Engineer: The target is an archaeal ester cyclase, with this sequence: MLTTITDNLRLAGRAWVDSINKRSREEFLDLHRESVVLYDPTLGSFQGRSALDKMWKGLFSMFPDYQIRKVRSFGQDDWVCLEVEESGTMKGPIHAGPREIPPTGKSFKIPSSIIARIEQRRIGEVRIYFDVLGLMAQLGLGP

The starting design is a 65-residue minibinder: MTLAERLSMDFLSRFGFLLVVQAVAEEKREAARRRGRSGPEEDRRLFREAIEEVREAFQEALSDD

Backbone model:
Amino acid sequence: MLTTITDNLRLAGRAWVDSINKRSREEFLDLHRESVVLYDPTLGSFQGRSALDKMWKGLFSMFPDYQIRKVRSFGQDDWVCLEVEESGTMKGPIHAGPREIPPTGKSFKIPSSIIARIEQRRIGEVRIYFDVLGLMAQLGLGP
Amino acid sequence: MTLAERLSMDFLSRFGFLLVVQAVAEEKREAARRRGRSGPEEDRRLFREAIEEVREAFQEALSDD
């Protein structure tokens, strides 16, 4: 059954803005299909709530103060676009095998587009787009 | 075992990805310098190599097995 555009916008915003800012991991996962597919230009494509769960834990471990703010949203048919602004400050050391990389203290603030497809009142596909080079520059990373 | 195979779950985000890429690229650059190789073109090549290696490792770690 198709939901209205308003319902789709509300569902996407609950998942990718409200639940994240509330740190409600259970709500975040429950709003996605078990078979959800996620695309990201850095990580590529992934499937399943388990992948989302791992990414959730990695995000907040590294950026405990992470915030996401909706700038605007719109939709067509089953698709929603959330234009957001993401921000965070890198804390905690990074463990890359036996090596520990100390926290840099650097912060980022980037715009992102989160495109979601609603399937049976849950999110079935997520595509995230952002300026990877810009993010790397803010974090002091790159060649 | 590769560096990527020893990653903790704490890196499994797009932000952690970039930081791990930086660490792997730095290791590759250090090894290259010990072999007498350096410079912007070499650094760029090693950075691309690091991206590919880390992406494969992240995709494996994120797989639901």
């Amino acid at each position: 059954m198709l939901t209205t555009i308003t319902d789709n916008l509300r569902l996407a915003g609950r998942a990718w803005v409200d639940s994240i800012n509330k740190r409600s991991r259970e709500e975040f996962l429950d709003l996605h299909r078990e078979s959800v597919v996620l695309y990201d230009p850095t990580l590529g494509s992934f499937q399943g709530r388990s992948a989302l769960d791992k990414m959730w834990k990695g995000l907040f471990s590294m950026f405990p103060d992470y915030q996401i703010r909706k700038v605007r949203s719109f939709g067509q048919d089953d698709w929603v676009c959330l234009e957001v602004e993401e921000s965070g400050t890198m804390k905690g050391p990074i463990h890359a095998g036996p090596r520990e990389i100390p926290p840099t203290g650097k912060s980022f603030k980037i715009p992102s587009s989160i495109i979601a497809r609603i399937e049976q009142r849950r999110i079935g596909e997520v595509r995230i787009y952002f300026d990877v080079l810009g993010l790397m520059a803010q974090l002091g990373l790159g060649p | 075992m590769t560096l990527a195979e020893r990653l903790s779950m704490d890196f499994l985000s797009r932000f952690g990805f970039l930081l791990v890429v930086q660490a792997v690229a730095e290791e590759k650059r250090e090894a290259a310098r010990r072999r007498g190789r350096s410079g912007p073109e070499e650094d760029r090549r090693l950075f691309r190599e690091a991206i590919e290696e880390v992406r494969e490792a992240f995709q494996e770690a994120l797989s639901d097995d």

Which site are we looking at?

Analyst: A surface formed by the target's helices, strands and loops, including Asp40 to Phe46, Lys54 to Phe63, Pro93 to Ile101 and Ile128 to Pro143. All structures and outcomes here come from computation, and none from experiment.

Engineer: Each mutant is made from, and compared with, the best binder so far, which I call the parent sequence. What happens on changing leucine 3 to valine and arginine 14 to tyrosine?

Analyst: The modelled interface deteriorates. Position 3 lies in the binder's opening loop and position 14 in its first helix. Neither design has a reliable placement on the target, so contacts cannot explain the result.

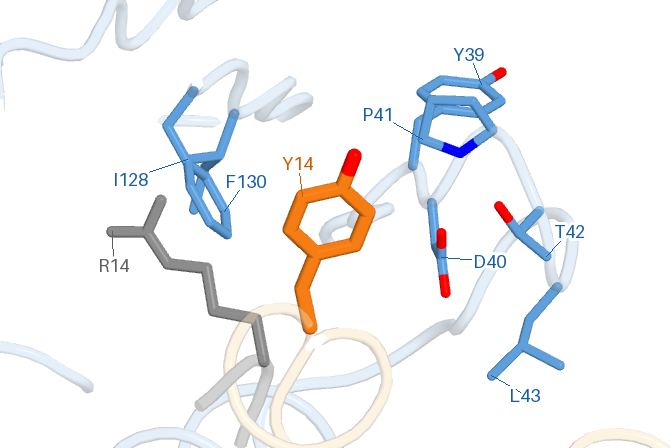
Arginine 14 to tyrosine near target Asp40, Leu43 and Phe130, with the old side chain gray, the new one orange and target residues blue. The close-ups each come from a single predicted structure, whose polar contacts are dashed; the text follows the consensus of the predictions, so the two can differ.

Engineer: And arginine 14 to tyrosine paired with leucine 12 to proline, in the loop?

Analyst: Again the modelled interface deteriorates, and the binder's position stays uncertain. Both mutants share Tyr14, but it never appears alone, so it cannot take the blame.

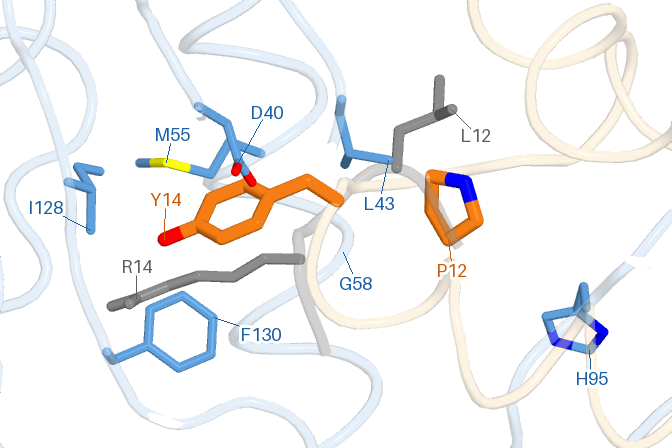
Arginine 14 to tyrosine and leucine 12 to proline, with target Asp40, Met55, His95 and Phe130.

Engineer: What about leucine 7 to glycine with arginine 55 to valine?

Analyst: This pair also makes the modelled interface deteriorate. Glycine generally loosens a loop, and valine suits the second helix less well than arginine, but without a dependable pose those are only possibilities.

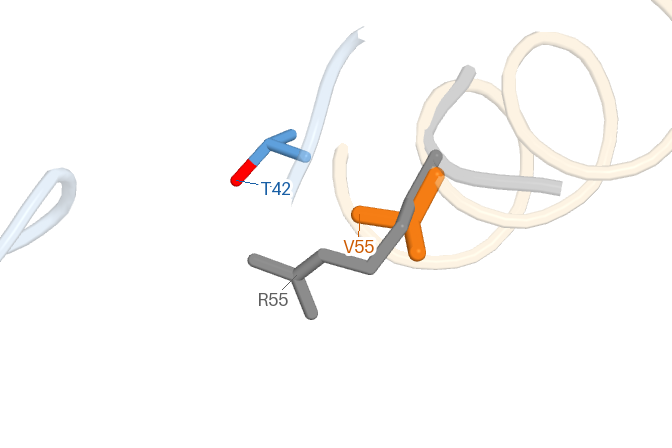
Arginine 55 to valine beside target Thr42, with the old binder laid onto the new pose.

Engineer: Suppose the first helix takes arginine 14 to alanine and phenylalanine 17 to tryptophan.

Analyst: The modelled interface deteriorates, with no trustworthy contacts to say why. The starting design remains the parent sequence.

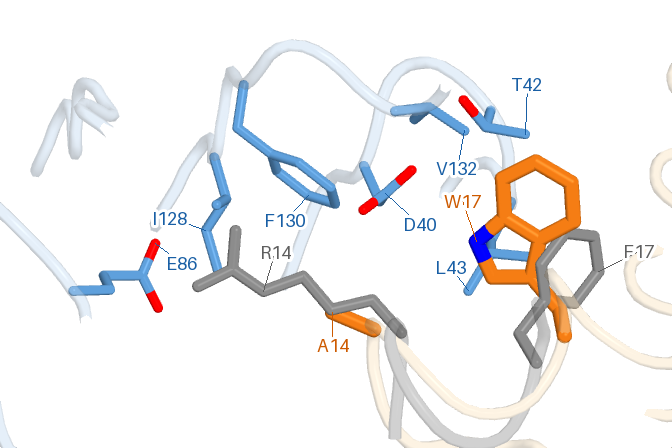
Arginine 14 to alanine and phenylalanine 17 to tryptophan, near target Asp40, Thr42, Leu43 and Glu86.

Engineer: What does methionine 9 to proline do?

Analyst: The modelled interface improves greatly, and this mutant becomes the parent sequence. The binder now takes a defined position, although Pro9, in the opening loop, only grazes target Gly58. So small a contact hardly explains the gain. Proline restricts the backbone, and may hold the loop in a shape that lets other residues engage.

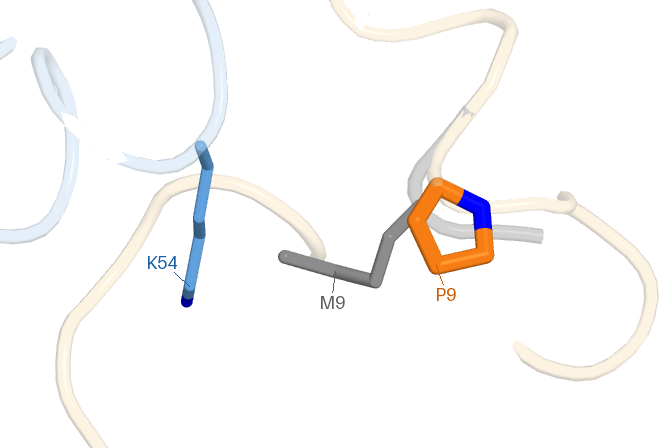
Methionine 9 to proline, shown with target Lys54.

Engineer: With Pro9 in place, how does phenylalanine 17 to lysine fare?

Analyst: The modelled interface deteriorates sharply. Phe17 rests against target Thr42 and Leu43, whereas the lysine mutant can no longer be placed reliably. A flexible, charged side chain is probably a poor substitute for a ring covering that largely nonpolar patch.

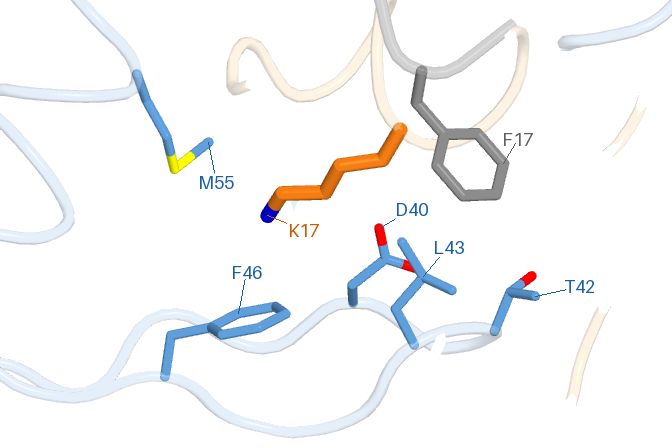
Phenylalanine 17 to lysine, with target Thr42, Leu43 and Phe46.

Engineer: And leucine 12 to lysine?

Analyst: That change makes the modelled interface deteriorate. Either loop residue lies against target Lys54, but lysine brings a positive charge beside another, which may be the cost. Elsewhere, binder Arg14 gains contact with target Leu43, while binder Leu62 loses target Ala51.

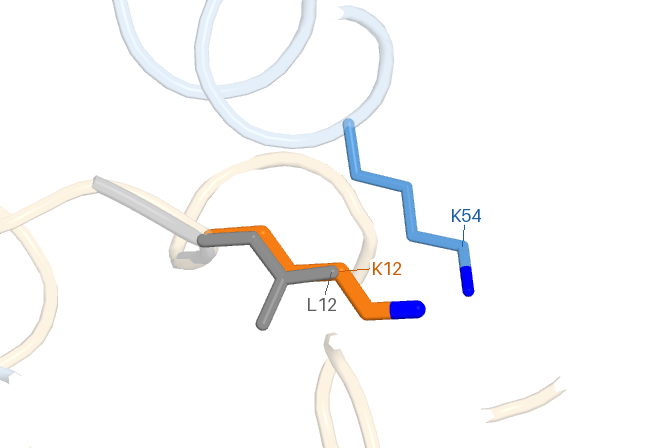
Leucine 12 to lysine beside target Lys54.

Engineer: What comes of phenylalanine 15 to valine together with aspartate 64 to leucine?

Analyst: A large deterioration of the modelled interface, and the pose becomes uncertain. From the first helix, Phe15 reaches into a hydrophobic pocket of target Leu59, Phe63, Tyr66, Phe108 and Leu135. Asp64, in the binder's tail, merely brushes target Ser50. Valine's inability to fill the pocket is the likelier cause, though the pair does not isolate it.

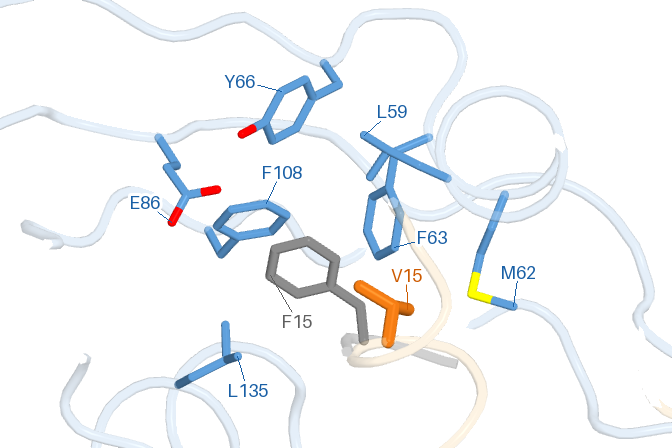
Phenylalanine 15 to valine among target Leu59, Phe63, Phe108 and Leu135, with the mutant laid onto the earlier design's pose.

Engineer: How about phenylalanine 11 to alanine and alanine 25 to tyrosine?

Analyst: The modelled interface improves, and both changes enter the parent sequence. In the loop, Phe11 touches target Met62, Ile94, His95, Ala96 and Ile101, and alanine keeps only Ile94. On the first helix, Tyr25 reaches target Pro143, where alanine has no lasting contact.

The loop also rearranges. Binder Ser8 forms a backbone hydrogen bond with target His95, and binder Arg6 and Leu7 meet target Gly97 and Ala96. Binder Asp10 loses target Ser61, and Phe15 loses target Tyr66. Removing the ring may let the loop lie along the target's strand, but either change could be responsible for the gain.

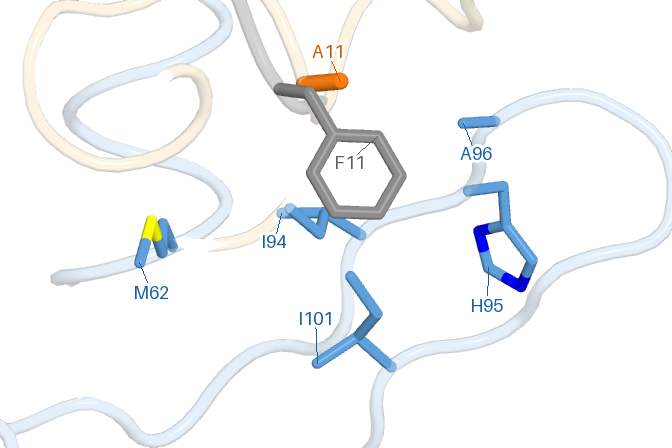
Phenylalanine 11 to alanine, with target Met62, Ile94, His95, Ala96 and Ile101.

Engineer: What about arginine 6 to alanine with isoleucine 51 to tryptophan?

Analyst: With these the modelled interface improves, so both are carried forward. Ala6 keeps the loop's backbone hydrogen bond to target Gly97, giving up some packing there but removing a positive charge near target Arg99. On the second helix, Trp51 reaches target Thr42, while isoleucine has no consistent partner.

Binder Ser8 adds a hydrogen bond to target His95 and binder Phe47 meets target Met136, though binder Leu7 and Val20 leave target Ala96. Less repulsion and new aromatic packing are both plausible reasons.

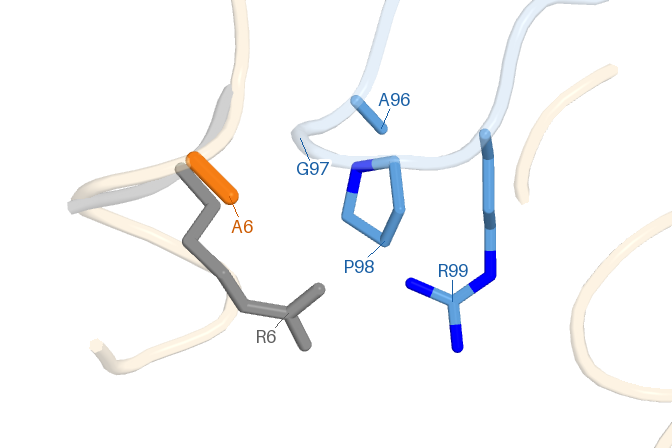
Arginine 6 to alanine near target Gly97 and Arg99.

Engineer: And leucine 18 to valine plus glutamine 22 to methionine, both on the first helix?

Analyst: The modelled interface deteriorates markedly. Leu18 contacts target Leu135 and Met136, and the shorter valine keeps only Met136. Met22 lies against target Met136, Leu141 and Gly142, but loses glutamine's hydrogen bond to the Gly142 backbone. Binder Phe47 also parts from Gly142. Reduced packing at position 18, the missing bond, or both may matter.

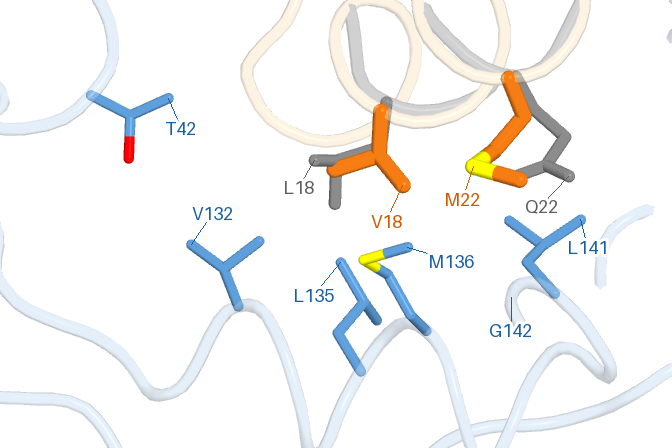
Leucine 18 to valine and glutamine 22 to methionine, with target Leu135, Met136, Leu141 and Gly142.

Engineer: What follows from serine 8 to threonine and glutamate 27 to tyrosine?

Analyst: The modelled interface deteriorates. Thr8 still touches target His95 but loses serine's hydrogen bonds to its backbone. On the first helix, Glu27 forms a salt bridge with target Arg99, while tyrosine finds no stable contact. Either loss could count, and a new salt bridge from binder Asp65 to target Lys54 apparently does not compensate.

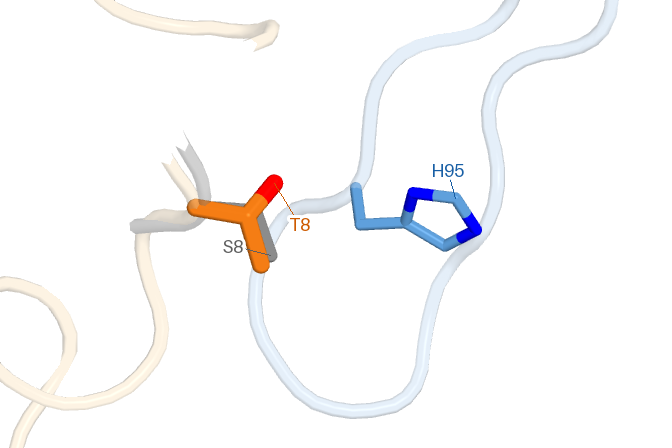
Serine 8 to threonine beside target His95.

Engineer: How does leucine 19 to phenylalanine compare?

Analyst: The modelled interface is about the same, so the parent sequence keeps leucine. Both side chains extend from the first helix to target Met62, Met90, Ile94, Ile101 and Leu141. The ring adds target Leu139 and binder Phe15 regains target Tyr66, but binder Ala11 loses target Ile94. This hydrophobic pocket seems to accept extra bulk without rewarding it.

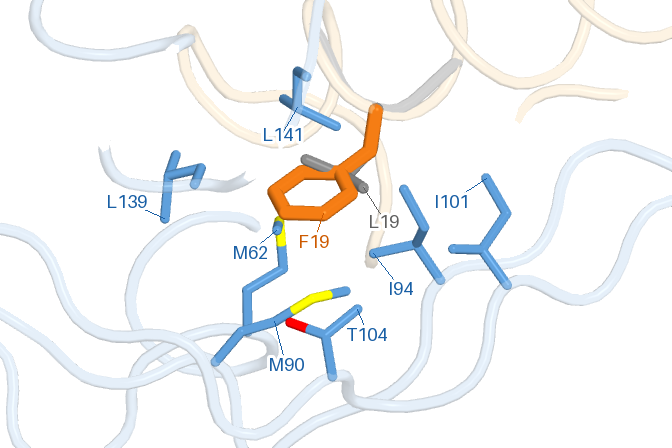
Leucine 19 to phenylalanine among target Met62, Met90, Ile101, Leu139 and Leu141.

Engineer: And leucine 18 to glutamate, on its own?

Analyst: Here the modelled interface deteriorates severely. Glutamate keeps target Met136 but trades Leu135 for Val132, placing a charge among nonpolar side chains, where shedding water is probably costly. Its neighbours suffer too: binder Leu19 loses target Ile101, and Gln22 loses its hold on target Leu141 and Gly142.

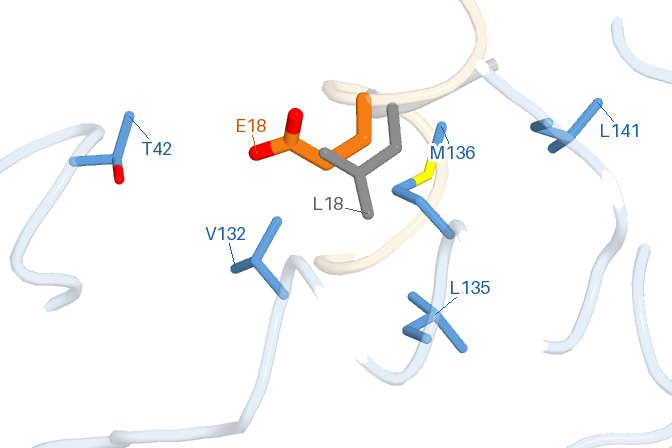
Leucine 18 to glutamate, with target Val132, Leu135 and Met136.

Engineer: What does glycine 16 to valine do in that helix?

Analyst: It makes the modelled interface deteriorate greatly. Glycine only skims target Met62 and Ile94, while valine presses against both. Binder Asp10 and Phe15 gain contacts, but Ser8 loses all of its interactions with target His95. The likely reading is that the helix sits too close for valine, whose bulk displaces the neighbouring loop.

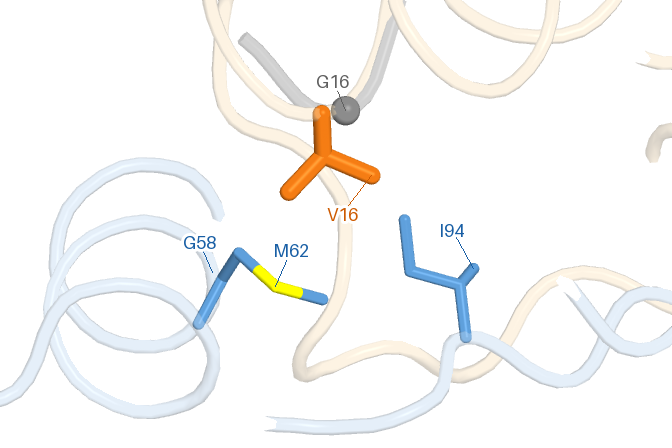
Glycine 16 to valine near target Gly58, Met62 and Ile94.

Engineer: What about aspartate 64 to alanine?

Analyst: The modelled interface holds roughly level, and the change is not kept. This tail position bonds to target Lys54 through its backbone, which alanine does too. Binder Arg14 gains a salt bridge with target Asp40, while Ala23 loses target Ile101. The aspartate side chain looks dispensable, which fits the earlier suspicion about replacing Phe15.

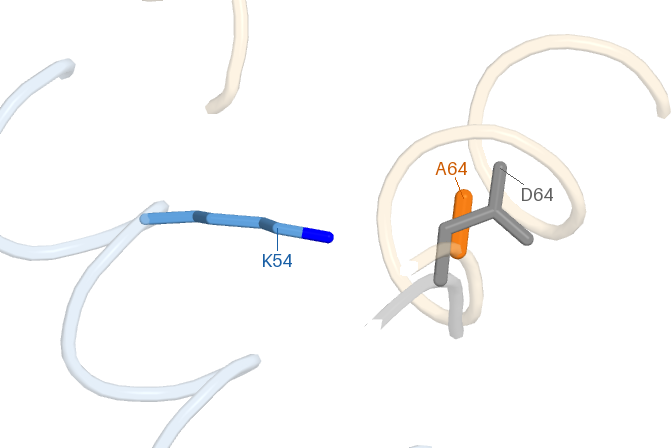
Aspartate 64 to alanine beside target Lys54.

Engineer: Suppose we combine leucine 18 to glutamine with phenylalanine 47 to leucine.

Analyst: The modelled interface deteriorates steeply. Gln18 touches target Val132 instead of Leu135 and Met136. On the second helix, Phe47 covers target Met136, Gly142 and Pro143, and leucine holds none of them. Binder Ser8, Arg14 and Leu19 also lose or exchange contacts. Both changes remove hydrophobic packing from the same region, so their effects cannot be separated.

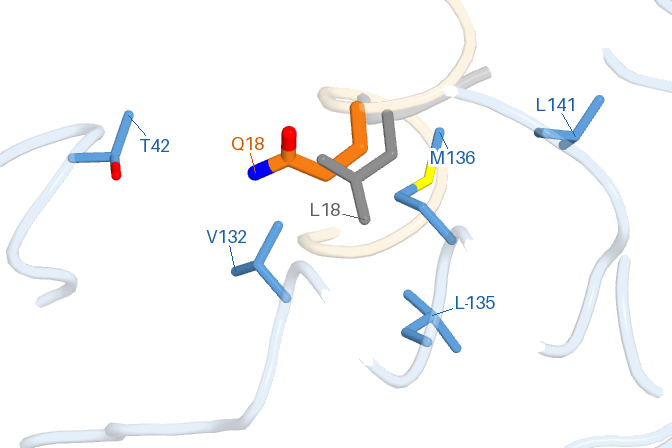
Leucine 18 to glutamine, with target Val132, Leu135 and Met136.

Engineer: And serine 8 to phenylalanine with aspartate 10 to asparagine?

Analyst: The modelled interface is essentially unchanged, and the parent sequence stands. Phe8 gives up serine's bonds to target His95 and rests on Ala96. Asp10 contacts target Ile94 and His95, whereas Asn10 bonds to target Ser61 and the backbones of Pro93 and His95. The backbone bond to target Gly97 passes from binder Ala6 to Leu7. The loop seems to find a comparable alternative arrangement.

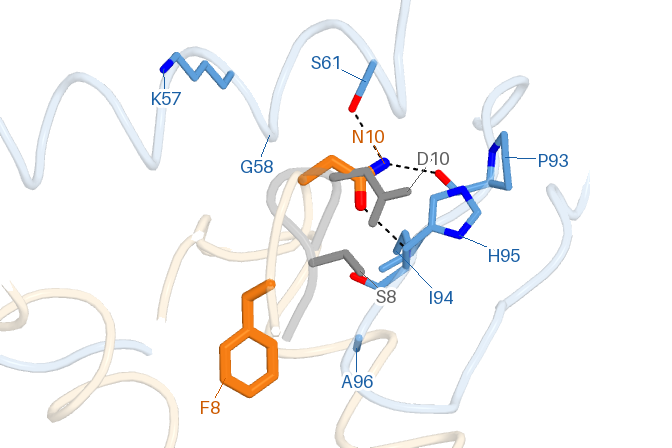
Serine 8 to phenylalanine and aspartate 10 to asparagine, with target Ser61, Pro93, His95 and Ala96.

Engineer: Which design is best overall?

Analyst: The one carrying Ala6, Pro9, Ala11, Tyr25 and Trp51: MTLAEALSPDALSRFGFLLVVQAVYEEKREAARRRGRSGPEEDRRLFREAWEEVREAFQEALSDD

Its interface is confidently predicted and greatly improved over the start.

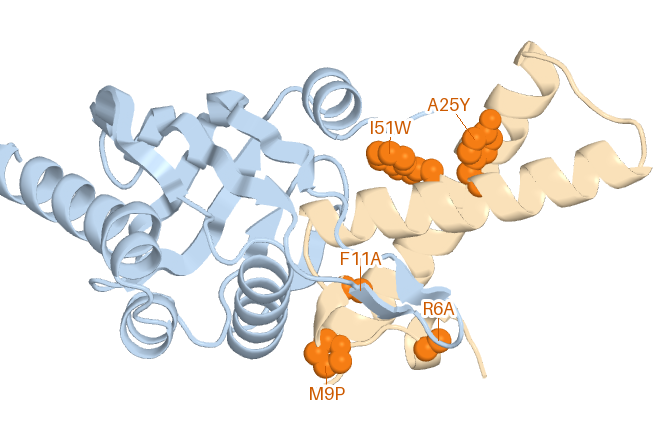
The whole final complex, with the target pale blue, the binder pale orange and side chains that differ from the start as orange spheres.

Engineer: So what does this target want from a binder?

Analyst: The predictions favor a hydrophobic face on the binder's first helix: Phe15 in the pocket around target Phe63, Phe17 over target Thr42 and Leu43, Leu18 against target Leu135 and Met136, and leucine or phenylalanine at 19, with glycine leaving room at 16. Polar contacts border that face, joining binder Arg14, Gln22 and Glu27 to target Glu86, Gly142 and Arg99, respectively. The binder's aromatic Tyr25, Phe47 and Trp51 extend the packing, though none is assessed alone.

In the opening loop, they favor proline at 9 and hydrogen bonds along target His95 to Gly97, with alanines at 6 and 11 each belonging to a favorable pair. They disfavor lysine at 12 or 17, glutamate at 18 and valine at 16, and probably also smaller side chains at 15 and 18.